# Design review: a nanobody against a RelE/ParE family toxin

The target is a bacterial type II toxin–antitoxin system toxin of the RelE/ParE family; in the cell, such toxins are normally held in check by a partner antitoxin. The binder is a nanobody. Structures and outcomes here are all computed, the binding calls coming from scores on predicted interfaces, and nothing has been measured.

Target sequence: MKFIETKHLLGQIHSLNERFPKIDHDWQDFEETFSVQLGISLGEGVYKFRCKNSSIPTGKSGGFRIIVKVFENKVLPLMIYSKTDISNVSKVQIITALKKVLEEL

Starting nanobody: QVQLVESGGGLVQAGGSLRLSCAASGRTDSIKTMGWFRQAPGKERESVAAISVRVDYTHYADSVKGRFTISRDNSKNTVYLQMNSLKPEDTAVYYCAATESVFSVNAERYKYWGQGTQVTVSS

Modelled complex:
Amino acid sequence: MKFIETKHLLGQIHSLNERFPKIDHDWQDFEETFSVQLGISLGEGVYKFRCKNSSIPTGKSGGFRIIVKVFENKVLPLMIYSKTDISNVSKVQIITALKKVLEEL
Amino acid sequence: QVQLVESGGGLVQAGGSLRLSCAASGRTDSIKTMGWFRQAPGKERESVAAISVRVDYTHYADSVKGRFTISRDNSKNTVYLQMNSLKPEDTAVYYCAATESVFSVNAERYKYWGQGTQVTVSS
């Protein structure tokens, strides 16, 4: 599976990096261990994943969540966020992110 | 294996301009980000600017925003740092760096480094 980088994704990672300096390592690990089967389907090829947050103490509610669209042999990241900032994302937020990301392609 | 070669450093009066270049060679197809760092005597190395080589995304340190511009020419595997309105506090050794990792301003994530080029800004 090939990950598609977008300026939307890089902006989100950079924003989180200000509080979570190891996010670039955590993102790389997520990419390297990616399997669709590890995600929760949200329908229409959209999946939600948990991602380790190495910048905080182990095991609690501080991990990252990643939402992707999967199509063909490609992975299109839509959102990455800390669970401490956002407990849940709405369908409208996901659709908005998808539209922003698709404009870059 | 990636090699980075910087050029364009020198001595300039305050208010002047310099343009740094960094040419990458070797196995550059895996490089995702290139950046400029600087280190003044007695200070720790700091990020100056970074650029994705794949998408239109850049970052600047607050101290250089509006004065410095990072750009790239992918046909030459080269990154540039245009430095305008230079101040004495910009005096440092400037290092080009590259990483295969996702976009980062953290020096520890950069695997490849140039040898550095001196920039000296006189009053």

Residues are numbered sequentially along each chain as shown. The site is mostly helical, running from the target's L10 through H14 and N17 to D24, W27 and E31, with E5, T6, K7 and P21 in neighbouring loops. It mixes greasy patches (L10, I13, W27) with acidic ones (E5, D24, E31).

In the starting model, the binder's K32 in CDR1 forms salt bridges with target E5 and E31. In CDR2, V55, Y57 and H59 cover the stretch from E5 to H14. In CDR3, V102 to V105 lie along the helices, and R109 forms a salt bridge with D24.

## 1. Y57K

This variant replaces the CDR2 tyrosine at 57 with lysine, and predicted binding is far weaker. Y57 rests against the target's K7, L10, G11 and H14; with K57 the model no longer settles on a trustworthy pose. A likely reason is that lysine gives up the aromatic ring and brings a positive charge close to the target's own K7. The starting sequence remains the working design.

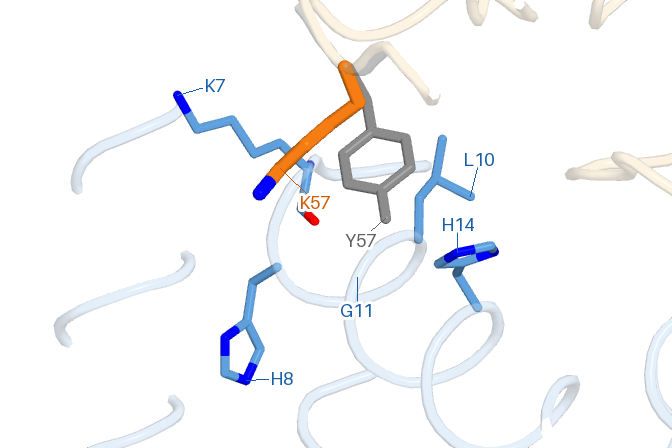
Y57K, with the old side chain in gray, the new one in orange and target residues K7, H8, L10, G11 and H14 in blue. In every panel, a dashed line is a polar contact in that particular model; the discussion ignores those that don't recur across predictions.

## 2. S52I

Here the mutation swaps a small polar CDR2 residue for a bulkier, greasy one. The variant underperforms badly in silico. S52 sits at the edge of the contact, only just reaching target E5 and L10, and I52 leaves no reliable pose to read. Isoleucine might have suited L10, but it has nothing polar to offer E5, which may be part of the problem. The working design is unchanged.

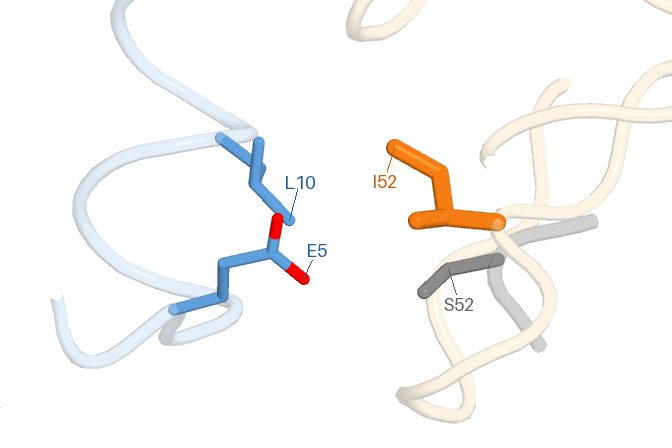
S52I beside target residues E5 and L10.

## 3. R109S

Late in CDR3, arginine 109 becomes serine, and the variant ranks far higher. R109 lies against target D24 and H25 and holds D24 through a salt bridge; S109 keeps a hydrogen bond to D24 instead. Elsewhere, the binder's Y57 gains a hydrogen bond to H14 but leaves K7, S101 now touches D24, and F103 reaches H14. Serine's small size may let the loop settle closer, though the contacts alone do not explain so large a gain from losing a salt bridge. R109S is carried forward into the working design.

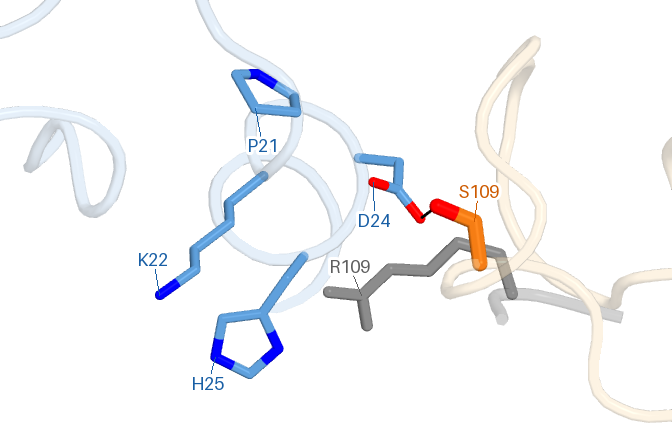
R109S near target residues P21, K22, D24 and H25.

## 4. S52N

Position 52 now takes asparagine, another polar residue but a larger one. Computed binding stays about level. N52 gains a hydrogen bond to target E5 and fuller contact with L10, and Y57 touches K7 again. Against that, V55 and F103 both come away from L10, and V102 from I13. The new polar contact is plausibly offset by the lost greasy ones. S52 stays in the working design.

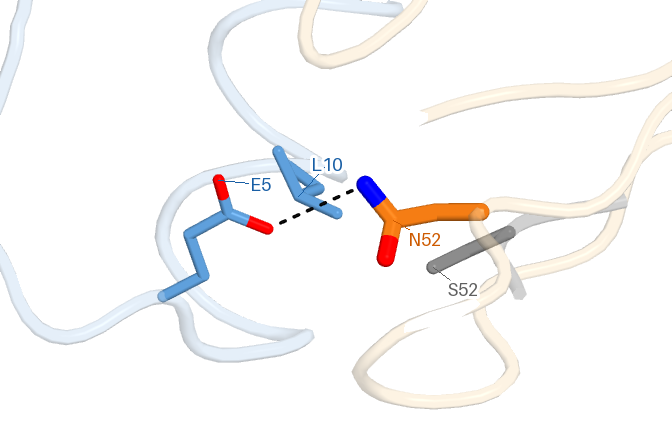
S52N beside target residues E5 and L10.

## 5. E100Y

In CDR3, glutamate 100 gives way to tyrosine, with no real change in predicted rank. E100 only grazes target Q28, and Y100 finds no lasting partner of its own, while the binder's N106 loses its contact with P21. A side chain this far out of the interface probably has little to contribute whatever its chemistry. The mutation is not kept.

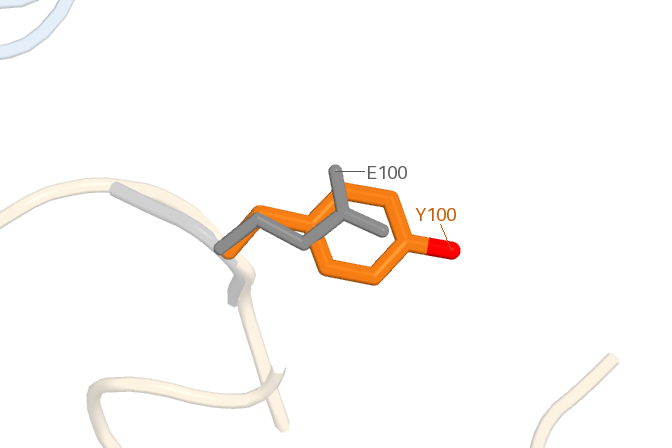
E100Y, where no target residue lies close enough to be drawn.

## 6. F103I

This mutation trades the aromatic ring at 103, in the middle of CDR3, for a smaller branched chain. Predicted binding is weaker. F103 rests against target L10 and H14, whereas I103 makes only glancing contact with L10, I13, H14 and N17. S52 picks up a hydrogen bond to E5 and S101 one to the backbone of D24, but K32 loses its salt bridge with E5 and N106 its hydrogen bond to N17. Isoleucine is greasy enough for L10, so the missing ring and its reach are the likelier cost. F103 stays.

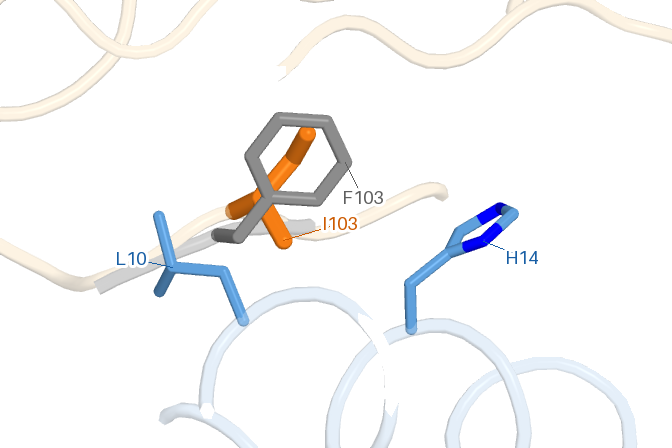
F103I over target residues L10 and H14.

## 7. S52D

Aspartate at 52 is computed to be strongly unfavorable. D52 does touch target L10, yet the binder's neighbouring V55 loses its contacts with E5, T6 and L10 altogether, and Y57's renewed touch on K7 does not make up for it. The simplest inference is charge: a negative side chain is placed beside the target's negative E5. The working design keeps S52.

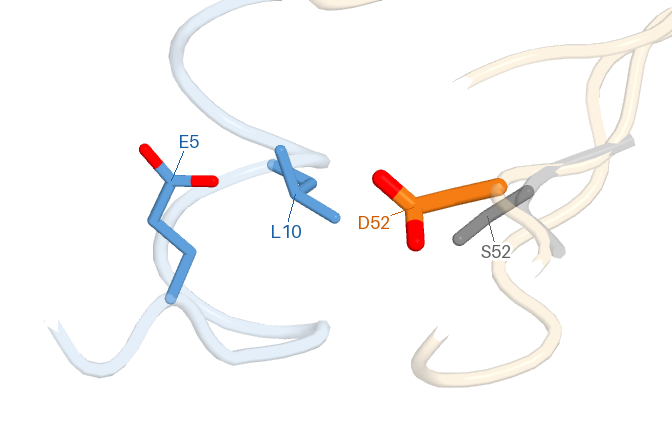
S52D beside target residues E5 and L10.

## 8. Y57T

Threonine at 57 keeps a hydroxyl group but drops the ring, and the variant ranks far lower. In the working design, Y57 covers target L10, G11 and H14 and hydrogen-bonds to H14. T57 retains only L10, and F103 loses its own contact with that leucine. The side chain is probably too short to cover the same surface. Y57 stays in place.

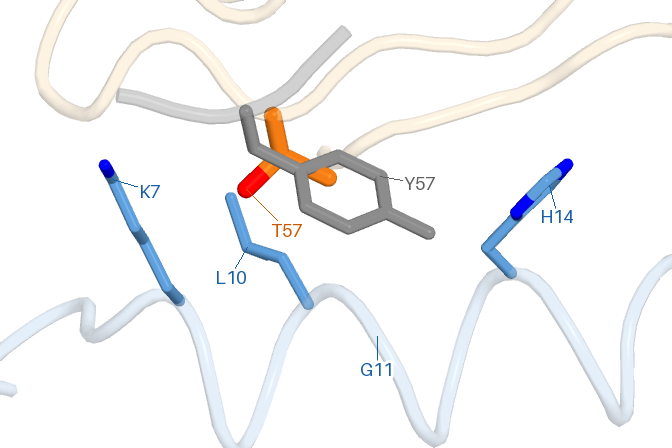
Y57T near target residues K7, L10, G11 and H14.

## 9. S52Y

A tyrosine at 52 is predicted to bind less well, though the drop is smaller than with aspartate there. Y52 makes more contact than S52 does, including a hydrogen bond to target E5 and contact with both E5 and L10. But V55 again loses E5, T6 and L10. The bulky ring seems to take over V55's place rather than add to it. S52 is retained.

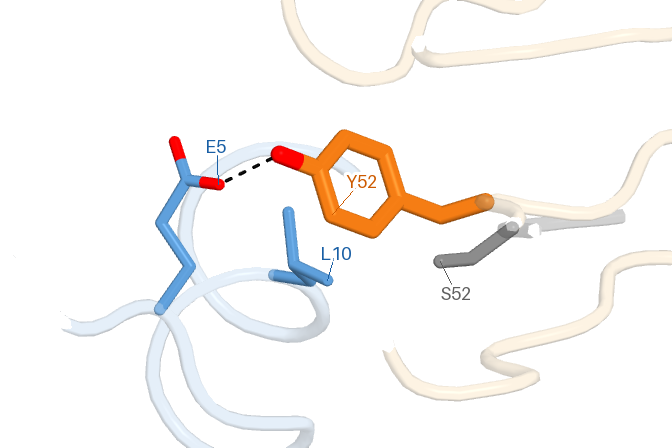
S52Y beside target residues E5 and L10.

## 10. V102K

With lysine replacing valine at 102 in CDR3, computed binding goes down sharply. V102 sits on target I13 and W27. K102 still touches both, adds L10, and forms salt bridges with E5 and E31, but the binder's K32 loses its salt bridges with those same two glutamates. The charge contacts are thus moved rather than added, and a charged group now lies among greasy residues, which is a plausible cost. V102 stays.

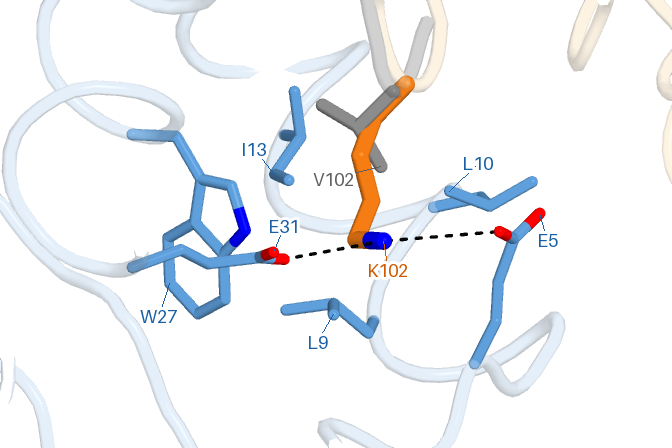
V102K near target residues E5, L9, L10, I13, W27 and E31.

## 11. S101R

Next door, serine 101 becomes arginine, and this variant outperforms the working design in silico. S101 simply rests against target D24; R101 reaches both D24 and H25 and forms a salt bridge with D24. A long positive side chain facing an acidic residue is a natural match, and no other contact is lost in exchange. S101R joins R109S in the working design.

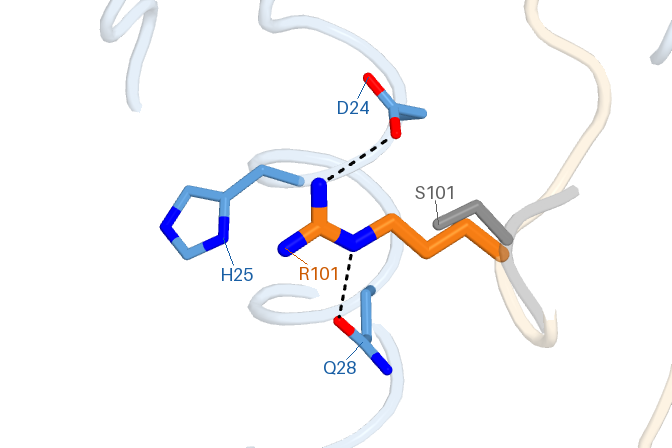
S101R near target residues D24, H25 and Q28.

## 12. V105T

Threonine at 105 is close to valine in size but more polar, and the variant comes out roughly even. V105 hydrogen-bonds to target N17 through its own backbone; T105 loses that bond and only skims H14 and N17. Meanwhile N106 exchanges its hydrogen bond to N17 for one to the backbone of P21. These shifts appear to balance out. V105 is kept.

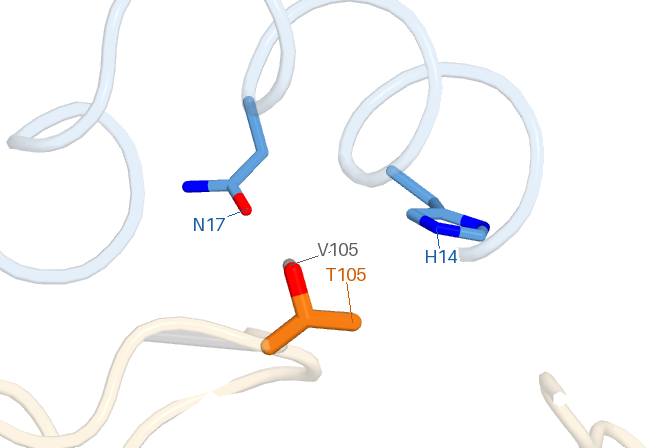
V105T beside target residues H14 and N17.

## 13. F103K

Position 103 now receives a lysine, and predicted binding is much weaker. F103's contact with target L10 and H14 shrinks to a faint touch on H14 and D24. K32 loses its salt bridge with E5, and Y57 its hydrogen bond to H14; new hydrogen bonds from S104 to D24 and from N106 to the backbone of P21 do not compensate. A flexible charged chain is likely a poor stand-in for a ring over greasy L10. F103 remains.

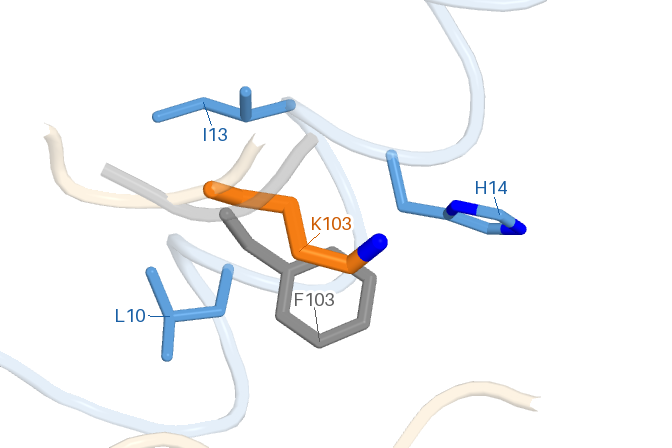
F103K over target residues L10, I13 and H14.

## 14. V55D

In CDR2, valine 55 is changed to aspartate, and the variant falls far behind. V55 touches target E5, T6, K7 and L10; D55 keeps only K7 and adds a hydrogen bond to H14. The whole pose shifts: R54 forms a salt bridge with target E104, while K32 loses its own with E31 and Y57 leaves L10 and G11. Putting a negative charge near E5 probably helps drive the binder off its original footing. V55 stays.

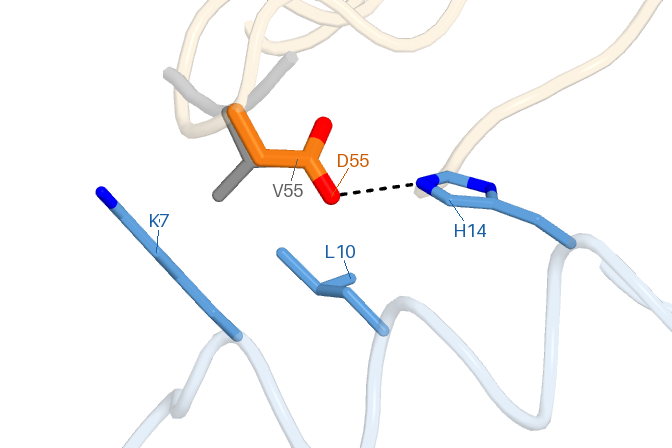
V55D near target residues K7, L10 and H14, with the old binder laid onto the shifted pose.

## 15. F103W

Tryptophan, a larger aromatic, replaces phenylalanine at 103, and the variant ranks higher. W103 keeps target L10 and H14, adds I13 and hydrogen-bonds to H14. Y57 gives up its own hydrogen bond to H14, but R101 now reaches Q28 and V105 touches H14. The gain plausibly comes from the broader ring system covering more of the greasy surface. F103W is carried forward with R109S and S101R.

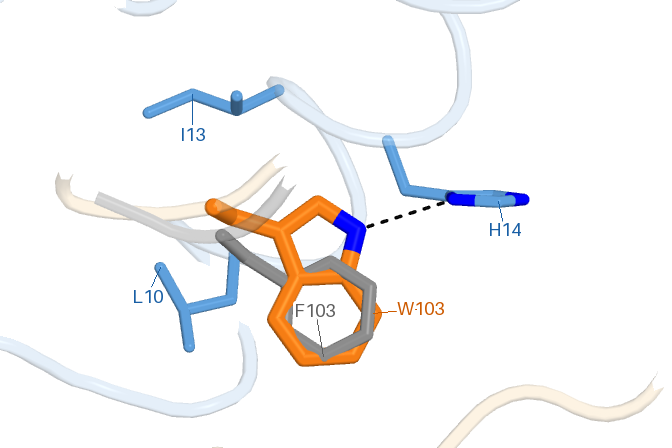
F103W over target residues L10, I13 and H14.

## 16. S104T

Threonine at 104 adds one methyl group to serine, and computed binding barely moves. Both side chains rest against target D24, and the one recorded loss is V102's contact with I13. The change is small and keeps the hydroxyl, so a near-tie is unsurprising. S104 stays.

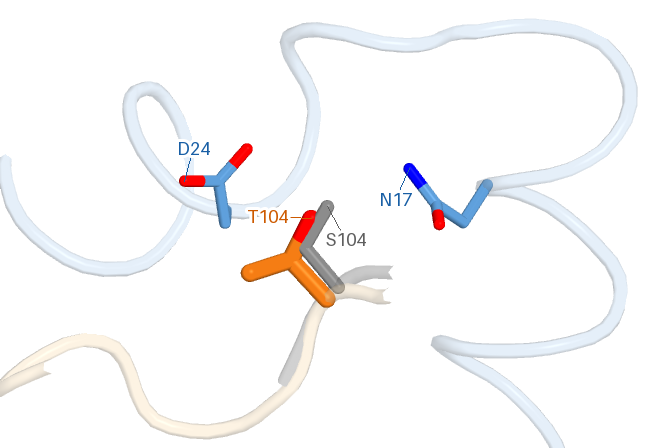
S104T near target residues N17 and D24.

## The final design

The best design overall carries R109S, S101R and F103W, and its predicted binding is far stronger than that of the starting nanobody.

Final nanobody: QVQLVESGGGLVQAGGSLRLSCAASGRTDSIKTMGWFRQAPGKERESVAAISVRVDYTHYADSVKGRFTISRDNSKNTVYLQMNSLKPEDTAVYYCAATERVWSVNAESYKYWGQGTQVTVSS

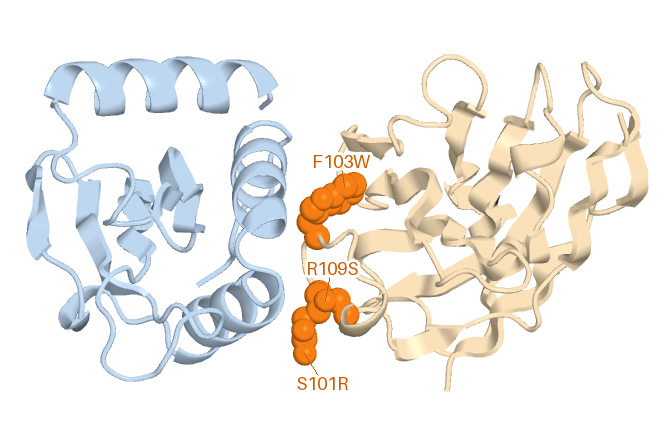
The final complex, with the target in pale blue, the binder in pale orange and the side chains that differ from the start as orange spheres.

## What this target wants from a binder

The predictions favor a large aromatic at 103 over target L10, I13 and H14: tryptophan ranks above phenylalanine, isoleucine below it, and lysine far below. Position 57 also wants its tyrosine, since neither lysine nor threonine holds the same surface.

Around D24, they favor arginine at 101 and serine at 109. Reaching an acidic residue is therefore not enough by itself; where the arginine sits matters, for reasons the contacts leave open.

Near E5, negative charge is best avoided: aspartate does badly at both 52 and 55. Position 55 is best left as valine. Position 52 tolerates serine or asparagine, but not isoleucine or, to a lesser degree, tyrosine. Position 102 should stay greasy against I13 and W27, leaving E5 and E31 to K32, which is itself untested, as are H59 and N106.

The single changes tried at 100, 104 and 105 make little difference, so those positions offer some freedom for other needs.